# Editing an antibody Fv against an ABM domain-containing protein

The target, an ABM domain-containing protein: MIYITVKKKLKPGTAEAYLAASQAYTDATRAEPGNLFYEHYRSVDDPDTILTIEAFTDKAAGEAHVNTDHFQNGVDGDAKQYIAERPDIMYIDAADRDGWDKMSEF

The starting Fv, with heavy (H:) and light (L:) chains each numbered sequentially: VH: QVQLQQSGPELVRPGASVKMSCKASGYTNPLGQFHWVKQRPGQALEWIGMISPAFDTVTLNQKFRGKATLNVDKSSNTAYMQLSSLTSEDSAVYYCARIMIEDNYWGQGTTLTVSS VL: DIQMTQSPASLSASVGETVTITCRASENVKKFVTWYQQKQGKSPQLLVYNADSLGEGVPSRFSGSGSGTQFSLKINSLQPEDFGGYFCQHYRRAPRTFGGGTKLEVK

Every structure described here, and every gain, loss or lack of change, was computed rather than measured.

## Design 1

H:Pro30→Ala/H:Met100→His changed two nonpolar contacts: the proline lay against target Ile89 and Tyr91, and the methionine against target Phe71. The pair was predicted to destabilize the complex greatly, so the starting Fv remained the parent sequence. The variant could not be placed reliably on the target. A smaller side chain and a more polar one may both have weakened hydrophobic packing.

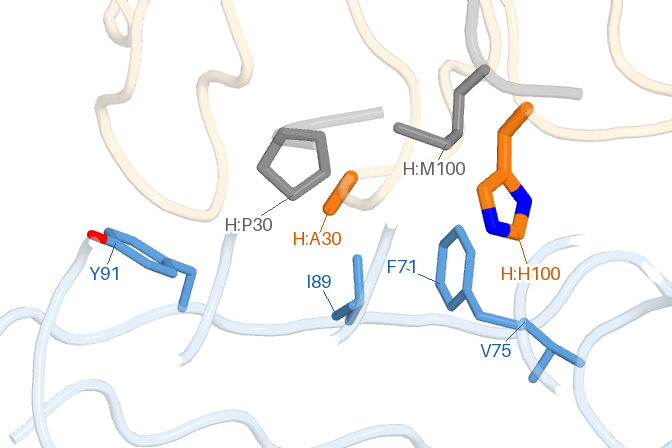
H:Pro30→Ala/H:Met100→His near target Phe71, Ile89 and Tyr91, with old side chains gray, new ones orange and target residues blue. The close-ups each come from a single predicted structure, whose polar contacts are dashed; only those that persist from model to model count as bonds in the text.

## Design 2

H:Leu31→Phe/H:Phe55→Tyr enlarged a leucine touching target Phe71 and Tyr91 and added a hydroxyl to a ring resting on target Lys59, Gly62, Glu63 and Val66. The prediction was a less stable complex, and the edits were dropped. H:Tyr55 kept those contacts and hydrogen-bonded to the target's Gly62 backbone. H:Phe31 met target Ile4, Phe71 and Ile89, but neither it nor H:Pro30 now packed against target Tyr91, a loss that may have outweighed the new bond.

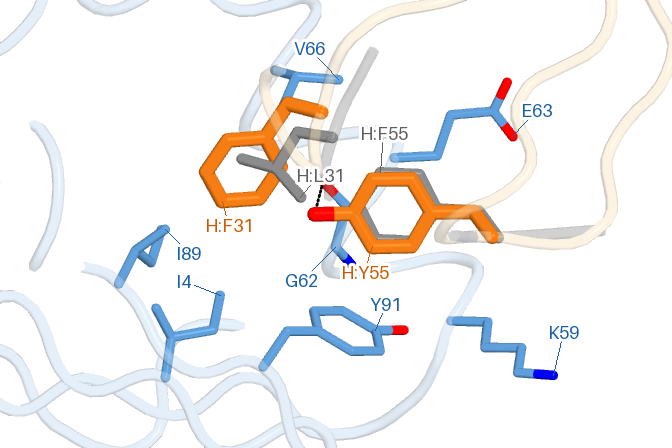
H:Leu31→Phe/H:Phe55→Tyr among target Ile4, Gly62, Val66, Ile89 and Tyr91.

## Design 3

H:Phe55→Ser/H:Tyr105→His removed the ring covering the target helix from Lys59 to Val66 and replaced a tyrosine that grazed target Arg86. A large predicted destabilization left the parent sequence unchanged. No dependable binding pose emerged. Serine was probably too small to cover the helix, although the histidine may also have contributed.

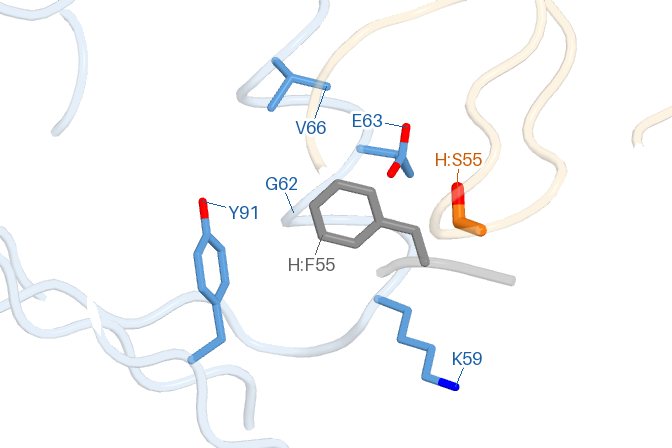
H:Phe55→Ser beside target Lys59, Gly62, Glu63 and Val66.

## Design 4

H:Pro30→Val/H:Glu102→Pro altered the contact with target Ile89 and Tyr91 and replaced the salt-bridge partner of target Lys80. These edits were predicted to destabilize the complex severely and were discarded. The pose was too uncertain to read. Proline cannot form a salt bridge, and removing it from one loop while adding it to another could have reshaped both.

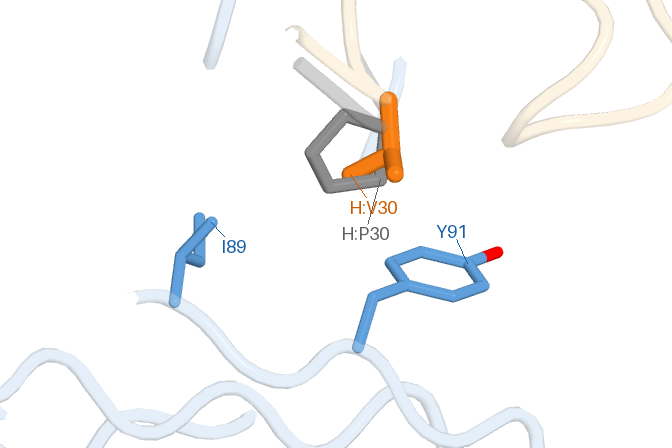
H:Pro30→Val beside target Ile89 and Tyr91.

## Design 5

In H:Thr57→Ser/L:Ser53→Lys, the old threonine both touched and hydrogen-bonded to target Glu63, while the old serine had no lasting target contact. Together the edits were predicted to stabilize the complex, and this design became the parent sequence.

H:Ser57 kept the hydrogen bond without the packing, and L:Lys53 reached the backbone of target Asn73. Elsewhere, L:Arg92 lost its salt bridge to target Asp69. Lysine's longer reach as a hydrogen-bond donor plausibly helped, but neither edit was tested alone.

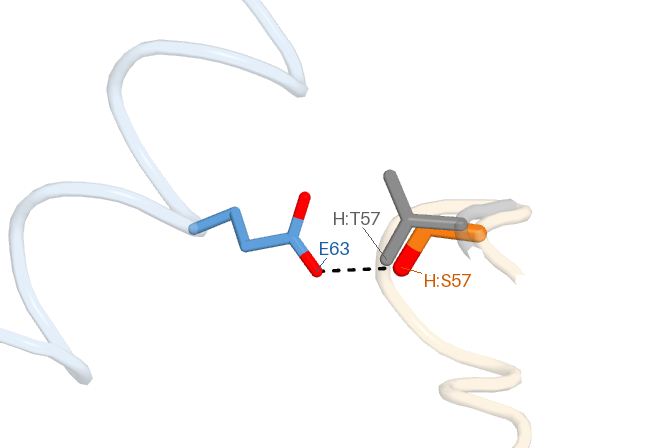
H:Thr57→Ser beside target Glu63.

## Design 6

H:Glu102→Gln/L:Asn50→Gln neutralized the partner of target Lys80 and lengthened a residue that touched target Asn73 and bonded to its backbone. The complex was predicted to be destabilized, so neither edit was kept. L:Gln50 preserved its contacts, but H:Gln102 only brushed target Lys80, and L:Lys53 lost its backbone hydrogen bond. Those losses probably outweighed the return of the salt bridge between L:Arg92 and target Asp69.

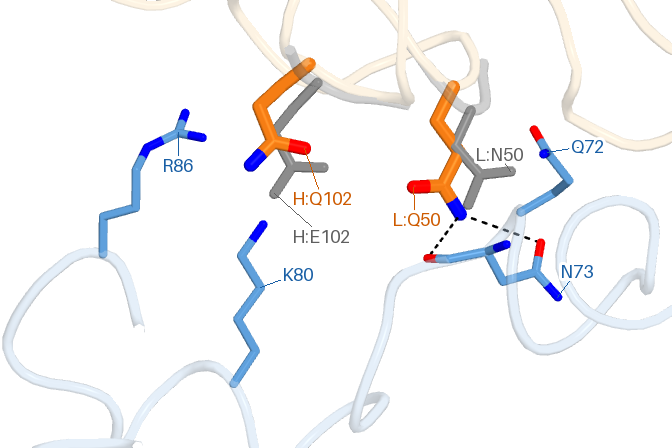
H:Glu102→Gln/L:Asn50→Gln with target Gln72, Asn73, Lys80 and Arg86.

## Design 7

H:Ser52→Thr/H:Phe55→Leu changed a serine at the fringe of target Glu63 and the ring spanning target Lys59 to Val66. Predicted to destabilize the complex strongly, the design was set aside. H:Thr52 made no stable contact, and H:Leu55 fell short of target Val66. H:Asp56 stopped packing against target Lys59, and L:Lys53 lost its hydrogen bond. Reduced coverage of the helix may have cost more than added contacts with target Gly74 and Asp69 repaid.

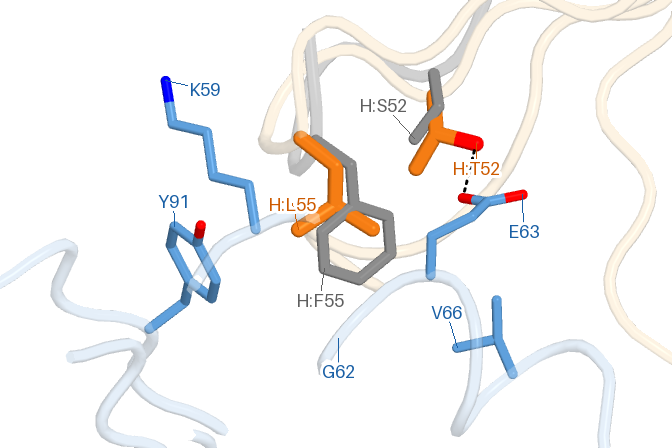
H:Ser52→Thr/H:Phe55→Leu near target Lys59, Gly62, Glu63 and Val66.

## Design 8

L:Arg92→Lys/L:Arg93→Asn replaced two arginines, the first just reaching target Asp69 and the second lacking a regular target partner. The pair was predicted to stabilize the complex and joined the parent sequence. Neither new residue held a contact with the target, so the contacts did not explain the gain.

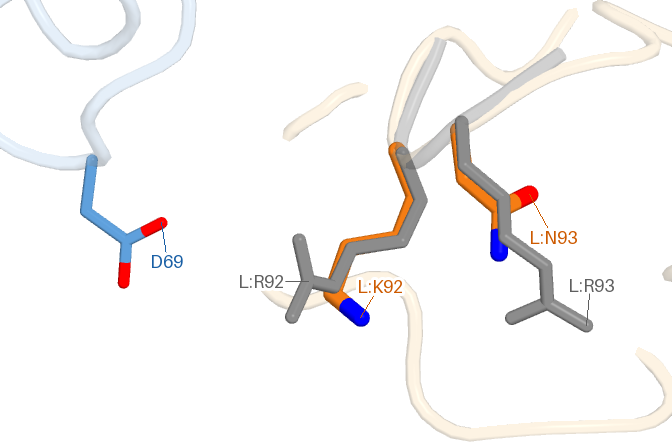
L:Arg92→Lys/L:Arg93→Asn near target Asp69.

## Design 9

H:Phe55→Tyr/L:Tyr91→Phe added a hydroxyl to the ring on the target's Lys59 to Val66 helix and removed one from a ring skimming target Gln72. The predicted result was a far less stable complex, and the parent sequence stood.

H:Tyr55 kept the helix contacts, bonded to the target's Gly62 backbone and touched target Tyr91. L:Phe91 packed against target Gln72, whose backbone gained a bond from L:Asn50. These gains left the outcome unexplained, a reminder that more contacts need not mean greater predicted stability.

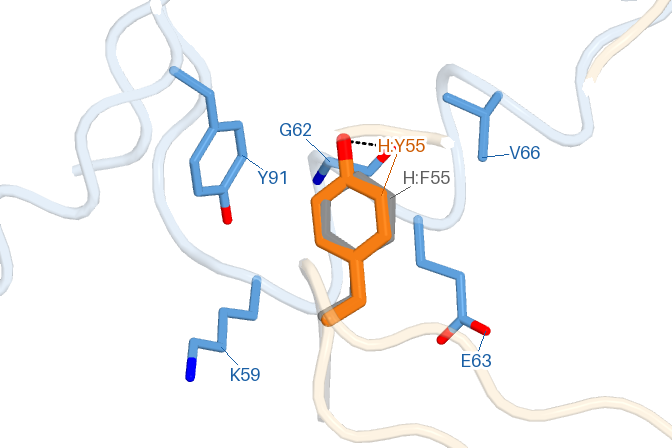
H:Phe55→Tyr with target Lys59, Gly62, Glu63, Val66 and Tyr91.

## Design 10

H:Tyr27→Arg/H:Met100→Leu replaced a tyrosine lying against target Arg86 and the methionine on target Phe71. The complex was predicted to be stabilized, and both edits were carried forward.

H:Arg27 had no persistent target contact, while H:Leu100 stayed on target Phe71. Three contacts appeared elsewhere: H:Leu31 with target Ile4, H:Ile101 with target Gln72, and a hydrogen bond from L:Tyr49 to target Lys80. Leucine, hydrophobic but less flexible than methionine, may have helped seat the loops, though its share could not be separated from the arginine's.

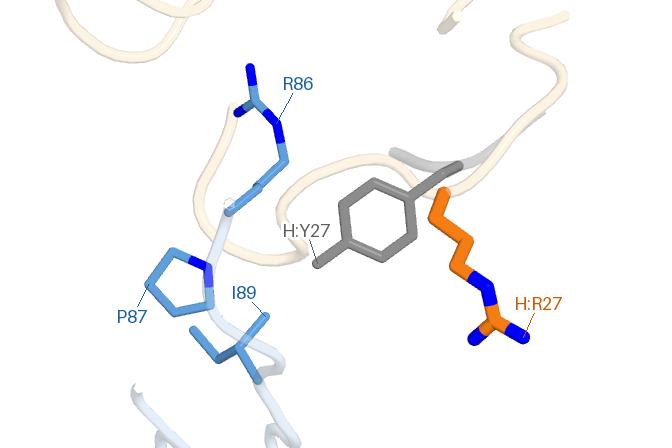
H:Tyr27→Arg near target Arg86, Pro87 and Ile89.

## Design 11

H:Pro30→Ser/L:Asn50→Gly exchanged the proline on target Ile89 and Tyr91 and removed the side chain bonded to the target's Asn73 backbone. This combination was predicted to destabilize the complex sharply and was not kept. H:Ser30 only grazed the proline's former partners, and L:Gly50 lost touch with the target. Weakening two separate attachment points probably accounted for the decline.

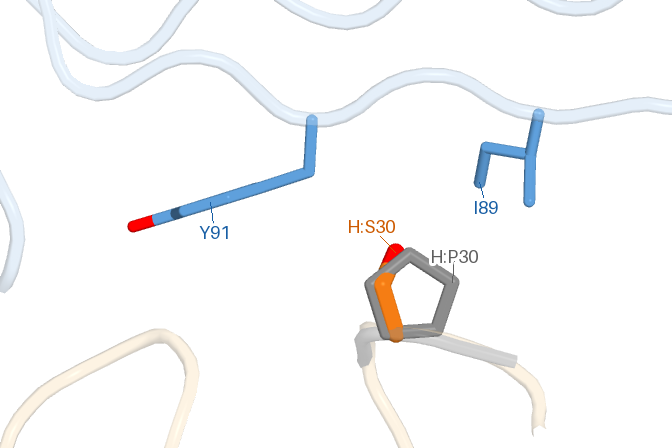
H:Pro30→Ser beside target Ile89 and Tyr91.

## Design 12

H:Asn29→Asp/H:Ala54→Val changed an asparagine lightly touching target Ile89 and an alanine that met target Tyr91 through packing and a backbone hydrogen bond. Predicted stability was essentially unchanged, and the parent sequence was retained. Both new residues kept the old contacts, while H:Phe55 gained target Tyr91 and H:Ile101 lost target Gln72. A bond made by the backbone can survive a modest side-chain change, which may explain the tolerance.

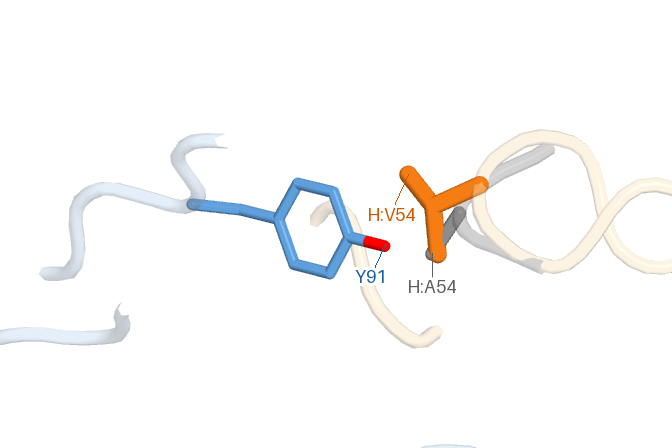
H:Ala54→Val beside target Tyr91.

## Design 13

H:Phe55→Leu/H:Ser57→Thr replaced the ring covering target Lys59 to Val66 and restored threonine where serine bonded to target Glu63. A large destabilization was predicted, and the edits were dropped. H:Leu55 reached only target Gly62 and Glu63, and H:Thr57 touched that glutamate without a hydrogen bond. Threonine had made this bond in the starting Fv, so its loss may have reflected altered seating around the leucine.

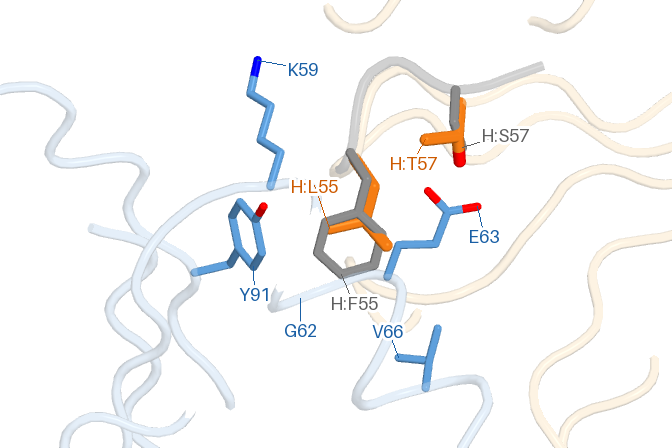
H:Phe55→Leu/H:Ser57→Thr near target Lys59, Gly62, Glu63 and Val66.

## Design 14

H:Pro30→Tyr/H:Phe55→Asn put a bulky ring where proline met target Ile89 and Tyr91, and a small amide where phenylalanine covered the target helix. The edits were predicted to destabilize the complex greatly and went no further. Without a trustworthy pose, crowding at the first site and lost packing at the second were only possible explanations.

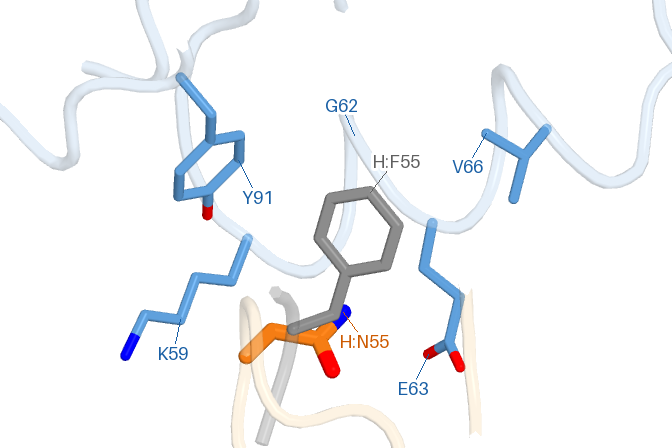
H:Phe55→Asn laid onto the parent sequence's pose, beside target Lys59, Gly62, Glu63 and Val66.

## Design 15

H:Ile101→Trp/L:Phe32→Lys changed an isoleucine on target Phe71 and Gln72 and a ring spanning target Asp69, Gln72 and Asn73. The complex was predicted to be heavily destabilized, leaving the parent sequence in place.

H:Trp101 added packing with target Gly74 and Val75 and bonded to the target's Phe71 backbone. L:Lys32 formed a salt bridge with target Asp69 and a hydrogen bond with target Gln72. However, L:Lys32 did not pack against target Asn73, and both L:Asn50 and L:Lys53 lost their bonds to it. Releasing that residue may have outweighed the gains.

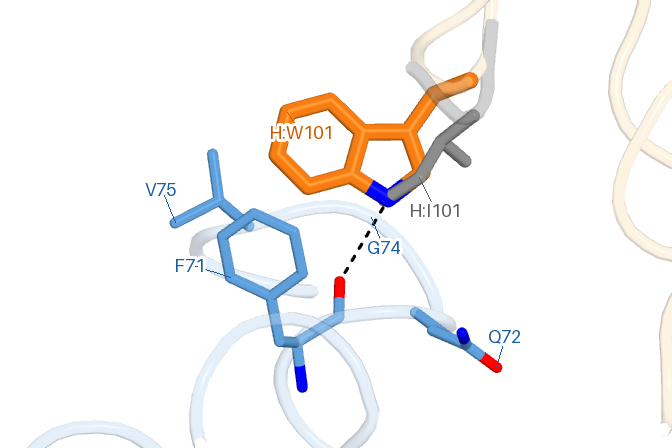
H:Ile101→Trp among target Phe71, Gln72, Gly74 and Val75.

## Design 16

H:Ser57→Arg/L:Asn50→Leu replaced the hydrogen-bond partners of target Glu63 and the target's Asn73 backbone, respectively. Strong destabilization was predicted, and neither edit was retained. H:Arg57 formed a salt bridge with the glutamate, but L:Leu50, whose side chain cannot hydrogen-bond, merely rested against the asparagine. The bonds from L:Lys53 and L:Tyr49 also disappeared, as did packing between H:Ile101 and target Gln72. One new charge pair apparently could not replace this network.

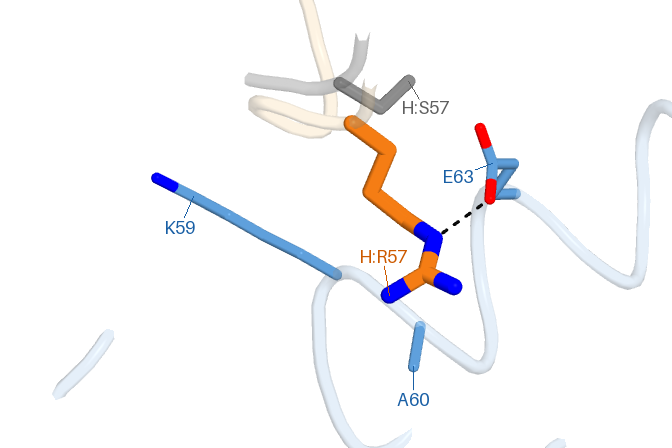
H:Ser57→Arg near target Lys59, Ala60 and Glu63.

## Design 17

H:Ala54→Lys/H:Ile101→Tyr enlarged the alanine against target Tyr91 and the isoleucine against target Phe71 and Gln72. The pair was predicted to destabilize the complex severely and was discarded. No reliable pose was obtained, so crowding by either larger side chain remained a conjecture.

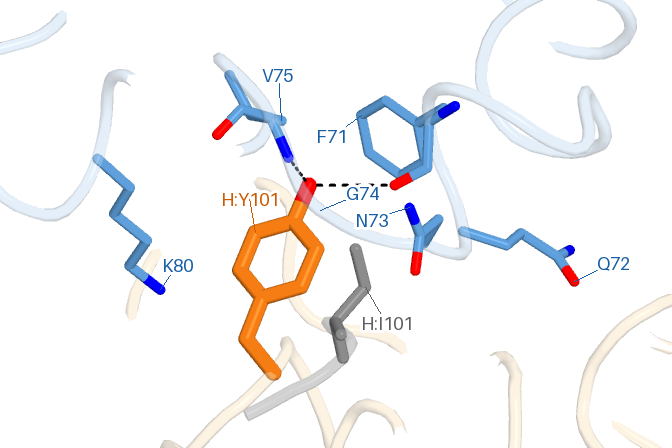
H:Ile101→Tyr among target Phe71, Gln72, Asn73 and Lys80.

## What this target wants from a binder

The best sequence was that of design 10: VH: QVQLQQSGPELVRPGASVKMSCKASGRTNPLGQFHWVKQRPGQALEWIGMISPAFDSVTLNQKFRGKATLNVDKSSNTAYMQLSSLTSEDSAVYYCARILIEDNYWGQGTTLTVSS VL: DIQMTQSPASLSASVGETVTITCRASENVKKFVTWYQQKQGKSPQLLVYNADKLGEGVPSRFSGSGSGTQFSLKINSLQPEDFGGYFCQHYKNAPRTFGGGTKLEVK

It carried H:Tyr27→Arg/H:Thr57→Ser/H:Met100→Leu/L:Ser53→Lys/L:Arg92→Lys/L:Arg93→Asn. Together these edits were predicted to stabilize the complex greatly relative to the start, with a confidently modelled interface.

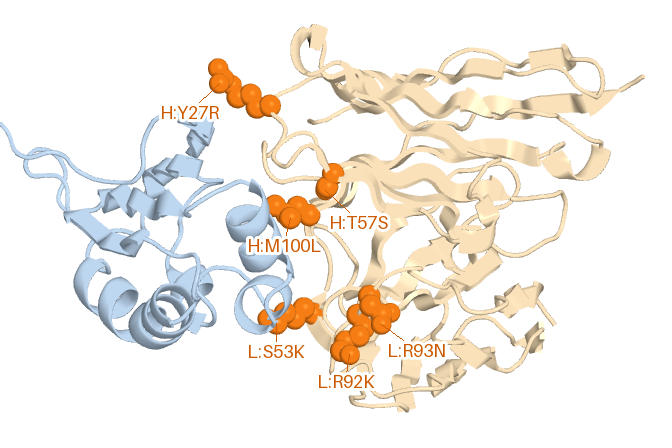
The whole final complex, with the target pale blue, the binder pale orange and side chains that differ from the start as orange spheres.

The predictions favored closely fitted hydrophobic side chains on the heavy chain: H:Pro30 on target Ile89 and Tyr91, H:Leu31 on target Ile4 and Tyr91, the plain aromatic ring of H:Phe55 along target Lys59 to Val66, and aliphatic H:Leu100 and H:Ile101 on target Phe71. A small residue at H:54, alanine or valine, preserved the backbone bond to target Tyr91.

Around this core, they favored a short hydroxyl side chain at H:57 for target Glu63, the donors L:Asn50 and L:Lys53 for the target's Asn73 backbone, and the ring of L:Phe32 alongside. The best model also paired H:Asp56 with target Lys59, H:Glu102 with target Lys80, H:Asp103 and L:Glu56 with target Arg86, and L:Lys30 with target Asp69, although of these only H:Glu102 was varied.

The predictions disfavored every design that replaced H:Pro30, H:Phe55, H:Glu102 or L:Asn50, or put a large aromatic at H:101. Because edits always came in pairs, these patterns did not isolate individual effects. Overall, the predictions favored conservative changes at established contacts and freer changes at the rim, while new bonds gained at the expense of existing packing or backbone hydrogen bonds generally fared poorly.